Antibody variants against a RelE/ParE family toxin

The site on this type II toxin-antitoxin system RelE/ParE family toxin, from Bacteroidota, mixes hydrophobic side chains with polar and charged groups across helix, strand and loop. A binder has to cover the nonpolar surface while offering partners to the polar groups it takes out of water. All structures and binding effects described here are computed, and none is measured.

Target sequence: MDDLIEVKWTERSLSNAQDIKEYIRVKFTKKEVRKFENLLKQFETTVSNFPTLYPESENQKPLRRAVIHKHTTVYYIFKENAVTVIAMKDNRKLKPKG

Starting antibody Fv: VH: EVQLVQSGAEVKKPGESLKISCKGSGYSLKNQTIGWVRQMPGKGLEWMGLINVGDGYKEYSPSFQGQVTISADKSITTAYLQWSSLKASDTAMYYCARITVEGLAPKFSWGQGTLVTVSS VL: DIVMTQTPLSSPVTLGQPASISCRSSQSLLALSGVNLLSWLQQRPGQPPRLLIYEASNRFSGVPDRFSGSGAGTDFTLKISRVEAEDVGVYYCMQIITRHLTFGGGTKVEIK

This is the structural model for those sequences.
Amino acid sequence: MDDLIEVKWTERSLSNAQDIKEYIRVKFTKKEVRKFENLLKQFETTVSNFPTLYPESENQKPLRRAVIHKHTTVYYIFKENAVTVIAMKDNRKLKPKG
Amino acid sequence: EVQLVQSGAEVKKPGESLKISCKGSGYSLKNQTIGWVRQMPGKGLEWMGLINVGDGYKEYSPSFQGQVTISADKSITTAYLQWSSLKASDTAMYYCARITVEGLAPKFSWGQGTLVTVSS
Amino acid sequence: DIVMTQTPLSSPVTLGQPASISCRSSQSLLALSGVNLLSWLQQRPGQPPRLLIYEASNRFSGVPDRFSGSGAGTDFTLKISRVEAEDVGVYYCMQIITRHLTFGGGTKVEIK
Repeated sequence: MDDLIEVKWTERSLSNAQDIKEYIRVKFTKKEVRKFENLLKQFETTVSNFPTLYPESENQKPLRRAVIHKHTTVYYIFKENAVTVIAMKDNRKLKPKG
Repeated sequence: EVQLVQSGAEVKKPGESLKISCKGSGYSLKNQTIGWVRQMPGKGLEWMGLINVGDGYKEYSPSFQGQVTISADKSITTAYLQWSSLKASDTAMYYCARITVEGLAPKFSWGQGTLVTVSS
Repeated sequence: DIVMTQTPLSSPVTLGQPASISCRSSQSLLALSGVNLLSWLQQRPGQPPRLLIYEASNRFSGVPDRFSGSGAGTDFTLKISRVEAEDVGVYYCMQIITRHLTFGGGTKVEIK
């Protein structure tokens, strides 16, 4: 089988993921936390198979922006045959005042 | 709707070179991941590899590595499939496919195909 | 590589009757997220392939609801509830769980 492209996480992106998991744990259920974790595992599989499938940001090259779920966006770069996850955001954490 | 337009049919002899094209129309070069698929006469589909037209990143299926060259010209949003020396066994329909993603699901949009016939 | 096996090779069907196509993979197509990374393609005579079903059961935009997909793991089925003349063609399953995409051998649907 092919070697997978290595997927690395910065300290910032790991922190982002933990913050999102804690938000979900407090506001929802353990089932929703597992769903989020599985989304991240599938994202790693997708980008290790298709590292350039998500588009580069025109204003922040070489950053690529992956909207992996309606609430979750992952930012990564692909360089030297490796994917590095730079940051991620969850739009549920930043709700506008109603 | 994005469309892929491939170059016209080719009739060639063994040993000749050939370069066929797949031109995309659409808004964003960042969605221009183009895959190539071979369909030999009366046979099924075979994955050949892909290229990102914008940055030039490419991959080959192992059975096509060293057999063809995949390339791109981002200034005209075009991907290419090229042979330096055709063989009769290269006779096939060649499709390009634009690969996009919605969430985590890759999606495929196909060009019309280019028939390559290689015979003495 | 993941081997994709389709049955039957040919499915002659009377207009208005159902058709059923099977696809079996040599390895599980179930991703860790719980989705099956199996697509169904339709290739009408003289035309390129087009996407019908993705993630085993989701119809692509513009695909009629008479097409449905089901299955999980290694066993998948495409059903056409009422075959119409425009459904004539060859149907392929395709796995995208690995970078080395592989296709089933195809199933020809034709009107008898």

Numbering is sequential along each chain and follows no antibody scheme. Each variant is compared with the parent sequence, meaning the best design up to that point.

If we introduce heavy-chain Leu104Gln and light-chain Arg99Lys, predicted binding becomes far looser. In the parent, Leu104 of CDR-H3 sits against target Leu39, Gln42, Phe43 and Ile68, while Arg99 of CDR-L3 hydrogen-bonds to the backbone of target Asp3 and rests on Asn49. The variant has no reliable modelled pose. A polar amide in a largely hydrophobic patch and the loss of the guanidinium group are both plausible causes.

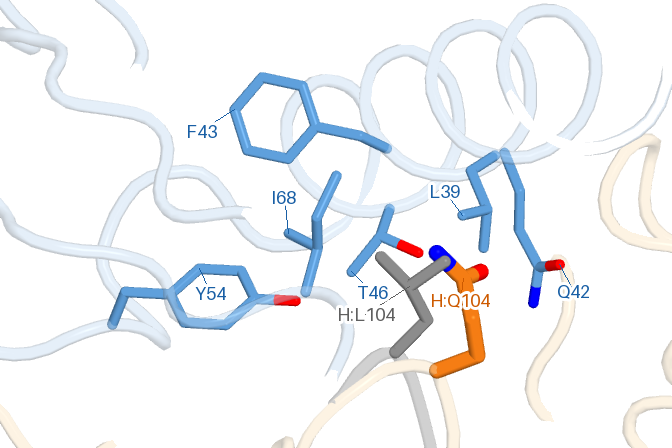
Heavy-chain Leu104Gln is laid onto the parent's pose, with the old side chain gray, the new one orange, and target residues including Leu39, Phe43 and Ile68 blue. Dashes in these pictures mark polar contacts in a single prediction; the description keeps to bonds found in a majority of the models.

Heavy-chain Tyr57Thr with light-chain His100Lys greatly weakens predicted binding. The Tyr57 ring in CDR-H2 covers target Pro51, Thr52 and Phe78, whereas His100 in CDR-L3 has no consistent contact. The variant cannot be placed with confidence. Threonine is probably too short to replace the ring, though the lysine may also contribute.

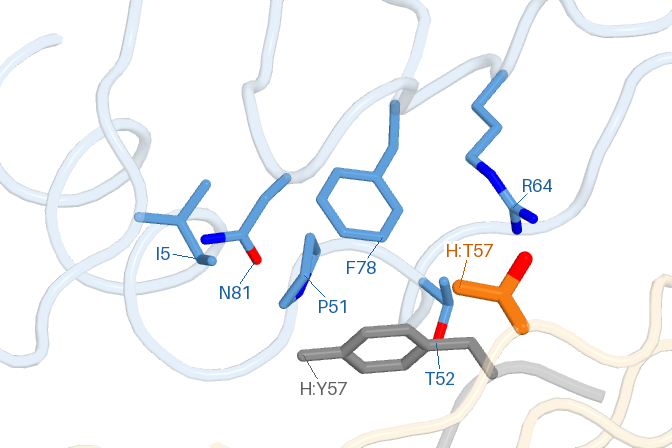
Heavy-chain Tyr57Thr is shown with target Pro51, Thr52 and Phe78.

For heavy-chain Thr33Val and Asp55Ser, the predicted outcome is a gain of affinity. Position 33 in CDR-H1 only grazes target Thr52 and Leu53 with either residue. Asp55 in CDR-H2 forms a salt bridge with target Arg64 but lies near the like charge of Glu56; serine merely brushes Arg64. Elsewhere, heavy-chain Lys30 gains a salt bridge to target Glu58, and light-chain Arg99 a backbone hydrogen bond to target Asn49. Relief of repulsion may help, but neither edit is isolated. Both are carried forward.

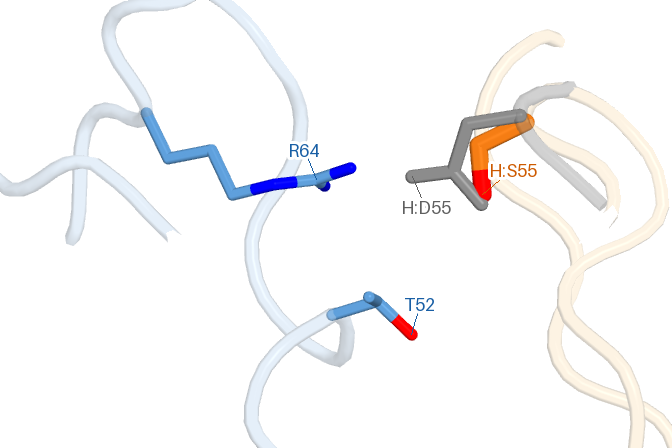
Heavy-chain Asp55Ser is shown with target Thr52 and Arg64.

Due to heavy-chain Leu104Gly and light-chain Leu32Gln, the modelled interaction is severely undermined. Glycine keeps the backbone hydrogen bond that Leu104 now makes to target Thr46 but gives up all its packing, and neighboring Gly103 loses its backbone hydrogen bond to target Tyr54. In CDR-L1, Gln32 lies more fully against target Lys41 than leucine does. The uncovered hydrophobic patch and a more flexible CDR-H3 seem the likelier explanation.

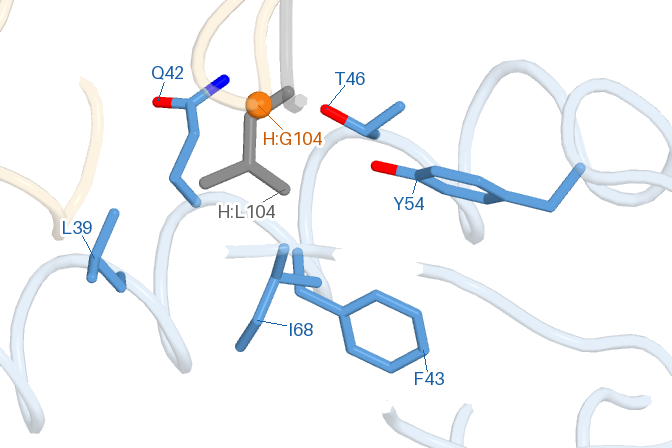
Heavy-chain Leu104Gly is shown with target Leu39, Gln42, Phe43, Thr46, Tyr54 and Ile68.

Taken together, heavy-chain Asn52Leu and light-chain Ser33Thr appear to strongly disfavor binding in the prediction. Asn52 in CDR-H2 hydrogen-bonds to both backbone and side chain of target Thr52, and Ser33 in CDR-L1 fits against target Lys41 and Gln42. No dependable pose emerges. A leucine side chain cannot make those bonds, and threonine's extra methyl could crowd the target helix.

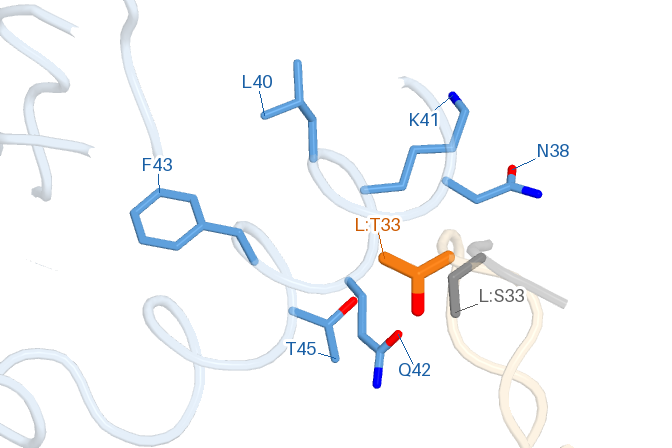
Light-chain Ser33Thr is laid onto the parent's pose beside target Asn38, Lys41 and Gln42.

If we introduce heavy-chain Gly54Phe, we see tighter predicted binding. Neither residue at this CDR-H2 position holds a steady contact with the target, so the contacts do not explain the gain. The edit joins the parent sequence.

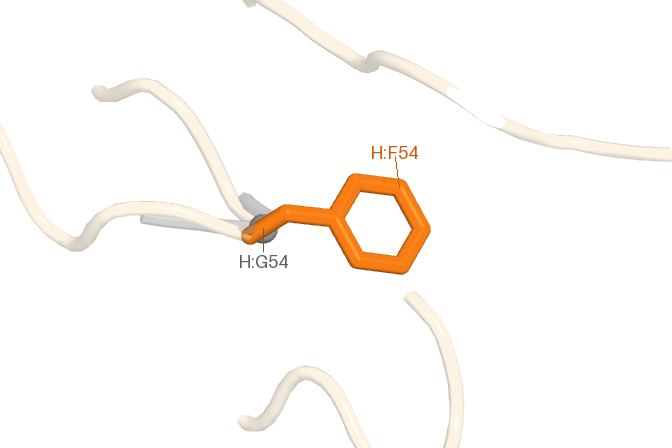
Heavy-chain Gly54Phe is shown with no target residue close enough to draw.

Light-chain Leu32Asp has essentially no effect on predicted binding. Leucine skims target Lys41, and aspartate skims both Lys41 and Asn38 without forming a salt bridge. The position seems too peripheral for this swap to matter, and the parent keeps leucine.

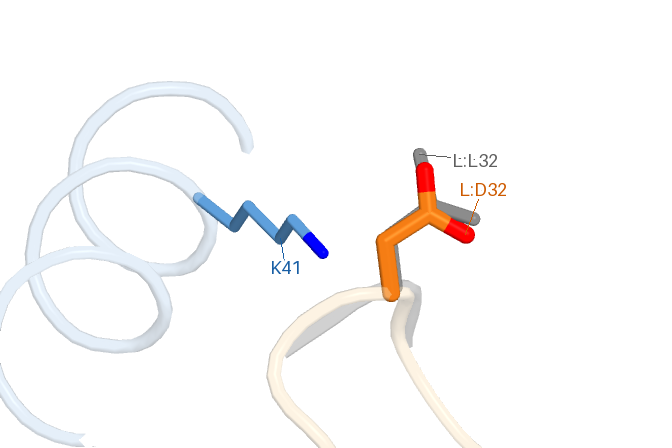
Light-chain Leu32Asp is shown with target Lys41.

For light-chain Arg99Met, the predicted outcome is a large loss of affinity. Arginine hydrogen-bonds to the backbone of target Asp3 and lies along Ile5 and Asn49; with methionine, the placement of the antibody becomes uncertain. Methionine is long and flexible but has no charge or side-chain hydrogen-bond donor, which suggests that packing alone is insufficient here.

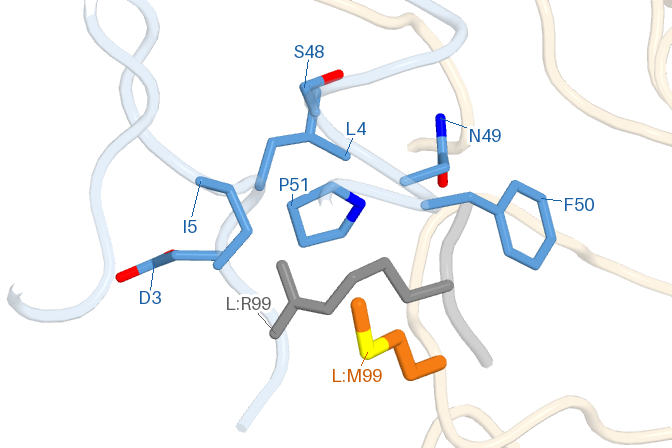
Light-chain Arg99Met is shown with target Asp3, Ile5 and Asn49.

Due to heavy-chain Leu104Ile and light-chain Arg99Tyr, the computed interaction is much weaker. Isoleucine retains target Leu39, Gln42, Ile68 and the bond to Thr46, but misses Phe43. Tyrosine rests on target Asn49 and Phe50, giving up Ile5 and the bond to Asp3. Given the methionine result, losing arginine could be enough, so the cost of isoleucine's different branching remains unknown.

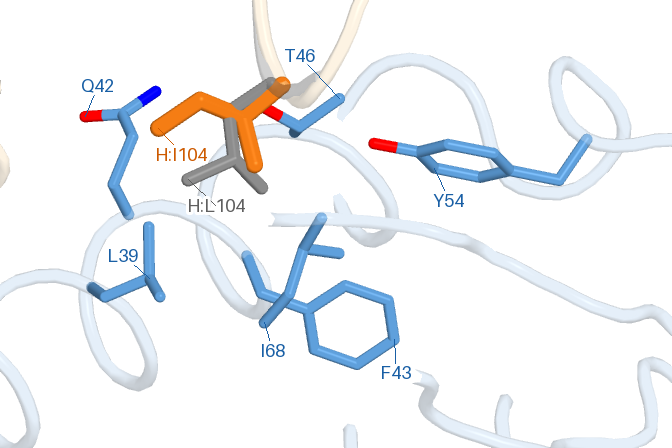
Heavy-chain Leu104Ile is shown with target Leu39, Gln42, Phe43 and Ile68.

As a pair, heavy-chain Leu104Trp and light-chain Thr98Pro appear highly unfavorable to predicted binding. The parent's leucine fits among target Leu39, Phe43 and Ile68, while Thr98 in CDR-L3 only brushes target Asn49. The variant finds no trustworthy pose. The indole may be too bulky, or proline may distort the loop beside light-chain Arg99.

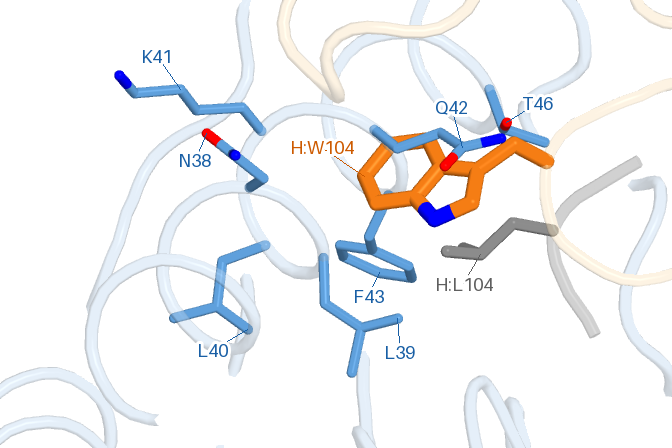
Heavy-chain Leu104Trp is laid onto the parent's pose beside target Leu39, Gln42, Phe43 and Thr46.

If we introduce light-chain Thr98Ala, looser binding is expected. Alanine keeps the faint contact with target Asn49 and adds an equally faint one with Asp2. These contacts do not account for the loss; threonine may help to shape CDR-L3.

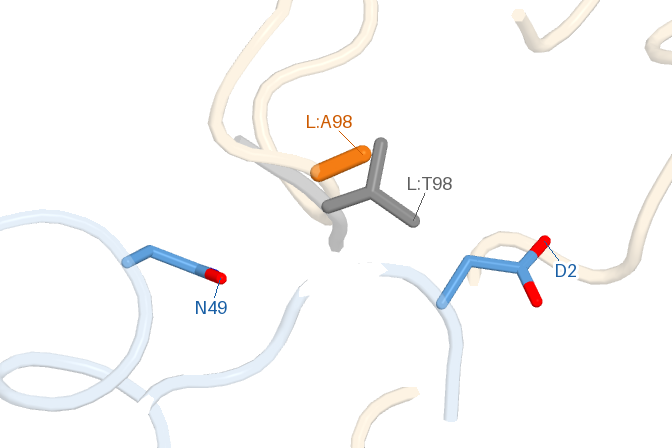
Light-chain Thr98Ala is shown with target Asp2 and Asn49.

Light-chain Arg99Thr sharply weakens predicted binding. In place of arginine's contacts with target Asp3, Ile5 and Asn49, there is no well-defined complex. Threonine can donate a hydrogen bond, but it is neutral and probably too short to reach the Asp3 backbone.

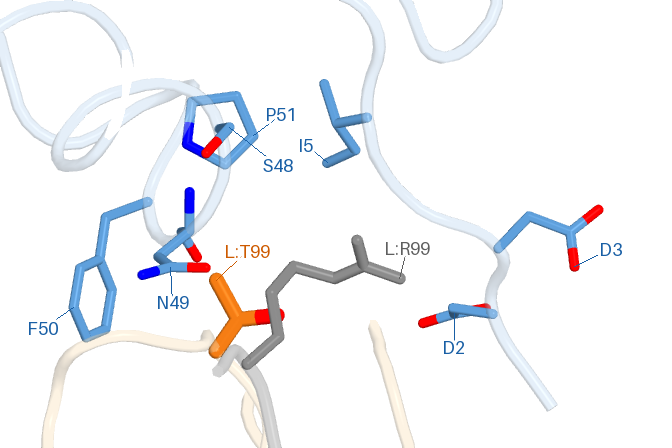
Light-chain Arg99Thr is laid onto the parent's pose beside target Asp3, Ile5 and Asn49.

For heavy-chain Leu104Ser and light-chain Arg99Leu, the prediction is a steep loss of affinity. The edits remove both the leucine that covers the patch around target Phe43 and the arginine that reaches target Asp3, and the resulting pose is unreliable. Serine presumably offers too little nonpolar surface and leucine no side-chain donor, though their shares cannot be separated.

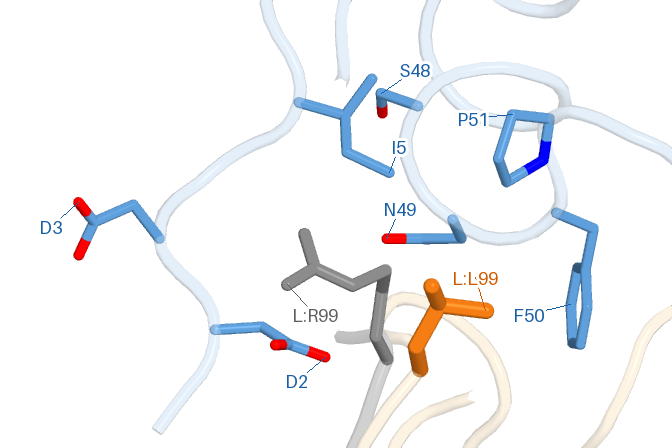
Light-chain Arg99Leu is laid onto the parent's pose beside target Asp3, Ile5 and Asn49.

Due to heavy-chain Asn31Tyr and Gly103Phe, the modelled interaction is greatly undermined. Asn31 in CDR-H1 hydrogen-bonds to the backbone of target Thr52 and Leu53 and leans on Pro55; tyrosine keeps only Pro55. Phe103 retains the backbone bond to target Tyr54 and adds packing against Val67, Ile68, His69 and Lys70, but heavy-chain Pro106 loses target Leu53. The added surface apparently fails to pay for the lost hydrogen bonds or for a shift in CDR-H3.

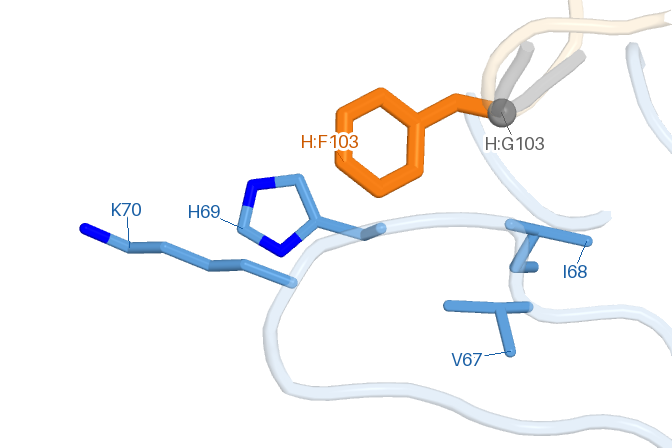
Heavy-chain Gly103Phe is shown with target Val67, Ile68, His69 and Lys70.

Taken on its own, heavy-chain Lys30Tyr appears to strongly disfavor predicted binding. The salt bridge from this CDR-H1 lysine to target Glu58 gives way to a glancing contact. Light-chain Leu101 gains packing against target Phe50, which seemingly cannot make up for the missing charge pair.

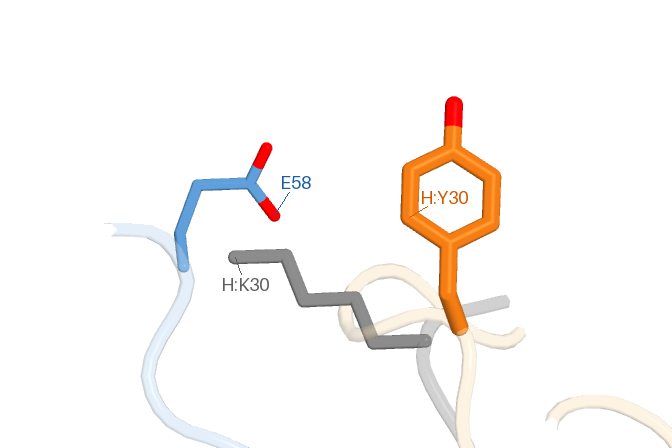
Heavy-chain Lys30Tyr is shown with target Glu58.

If we introduce heavy-chain Asn31Gln and light-chain Leu101Phe, computed binding is far looser. In the parent, Asn31 bonds to the target backbone at Thr52 and Leu53, and Leu101 in CDR-L3 just reaches target Phe50. The variant has no convincing pose. Glutamine's extra methylene may misplace the amide, or the phenyl ring may crowd Phe50.

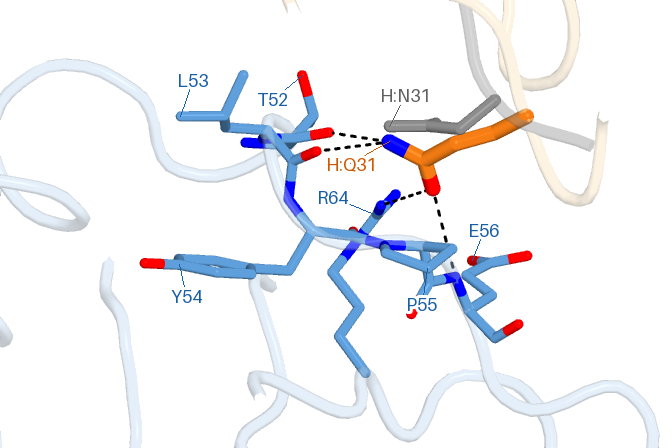
Heavy-chain Asn31Gln is shown with target Thr52, Leu53 and Pro55.

Light-chain Ile97Ser leaves predicted binding about the same. This CDR-L3 position hydrogen-bonds to target Asn49 through its backbone with either residue, which probably explains the tolerance. Light-chain Leu101 also settles against target Phe50, with no net benefit. The parent keeps isoleucine.

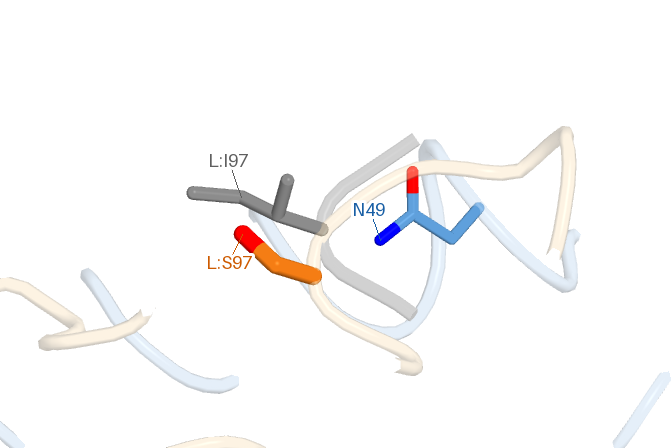
Light-chain Ile97Ser is shown with target Asn49.

For heavy-chain Thr100Tyr and light-chain Leu32Asp, the predicted outcome is a gain of affinity. Before and after, position 100 in CDR-H3 only grazes target Leu53 and position 32 only grazes target Lys41, so these contacts offer no explanation. Leu32Asp alone is neutral on the same parent, which points to the tyrosine or to the combination. Both edits are carried forward.

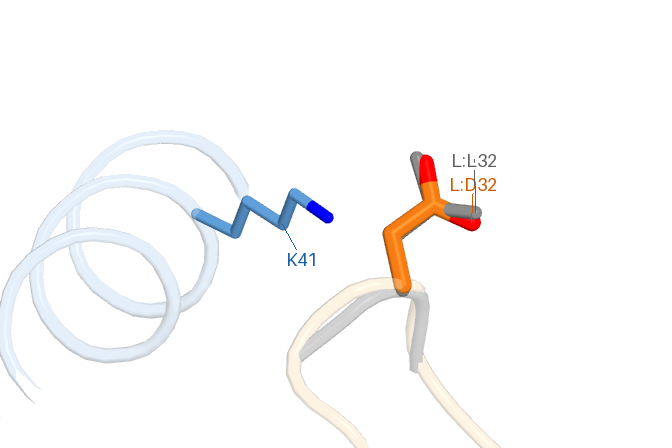
Light-chain Leu32Asp is shown beside target Lys41.

The best design overall carries heavy-chain Thr33Val, Gly54Phe, Asp55Ser and Thr100Tyr with light-chain Leu32Asp. It is predicted to bind far better than the start, and its interface is modelled with confidence.

Final sequence: VH: EVQLVQSGAEVKKPGESLKISCKGSGYSLKNQVIGWVRQMPGKGLEWMGLINVFSGYKEYSPSFQGQVTISADKSITTAYLQWSSLKASDTAMYYCARIYVEGLAPKFSWGQGTLVTVSS VL: DIVMTQTPLSSPVTLGQPASISCRSSQSLLADSGVNLLSWLQQRPGQPPRLLIYEASNRFSGVPDRFSGSGAGTDFTLKISRVEAEDVGVYYCMQIITRHLTFGGGTKVEIK

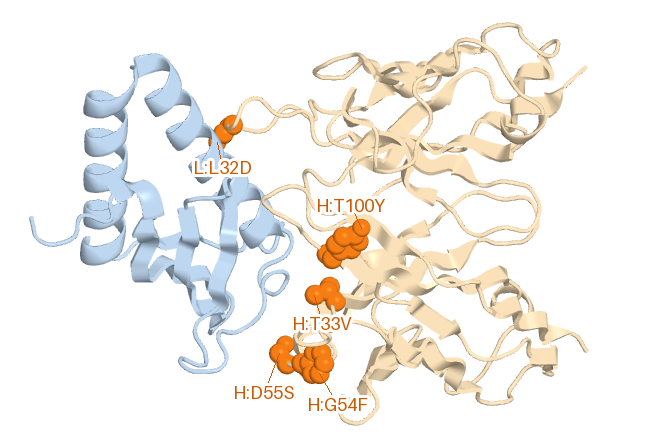
The final complex is shown with the target pale blue, the binder pale orange, and the side chains that differ from the start as orange spheres.

The predictions favor a binder that covers the target loop from Phe50 to Tyr54 with nonpolar surface, supplied here by heavy-chain Val33, Leu50, Tyr57, Ile99, Val101 and Pro106. They also favor leucine at heavy-chain 104, against target Leu39, Phe43 and Ile68. Every variant with a polar, smaller, larger or differently branched residue there fares far worse, although each carries a second edit.

Among the polar contacts, the firmest preference is for light-chain Arg99, whose long, charged side chain reaches the backbone of target Asp3. A single edit also supports heavy-chain Lys30, although its salt bridge to target Glu58 is not among the final model's contacts. Paired edits suggest keeping the short amides of heavy-chain Asn31 and Asn52, the ring of Tyr57 and the small Gly103.

The changes to avoid are those that shorten or neutralize that arginine, uncover the hydrophobic patch, trade hydrogen bonds to the target backbone for bulk, or trim light-chain Thr98 to alanine. Light-chain positions 32 and 97 tolerate aspartate and serine, respectively. The predicted gains come from variants that leave the main contacts intact and alter their margins, including those with a neutral residue at heavy-chain 55 and aromatic residues at heavy-chain 54 and 100.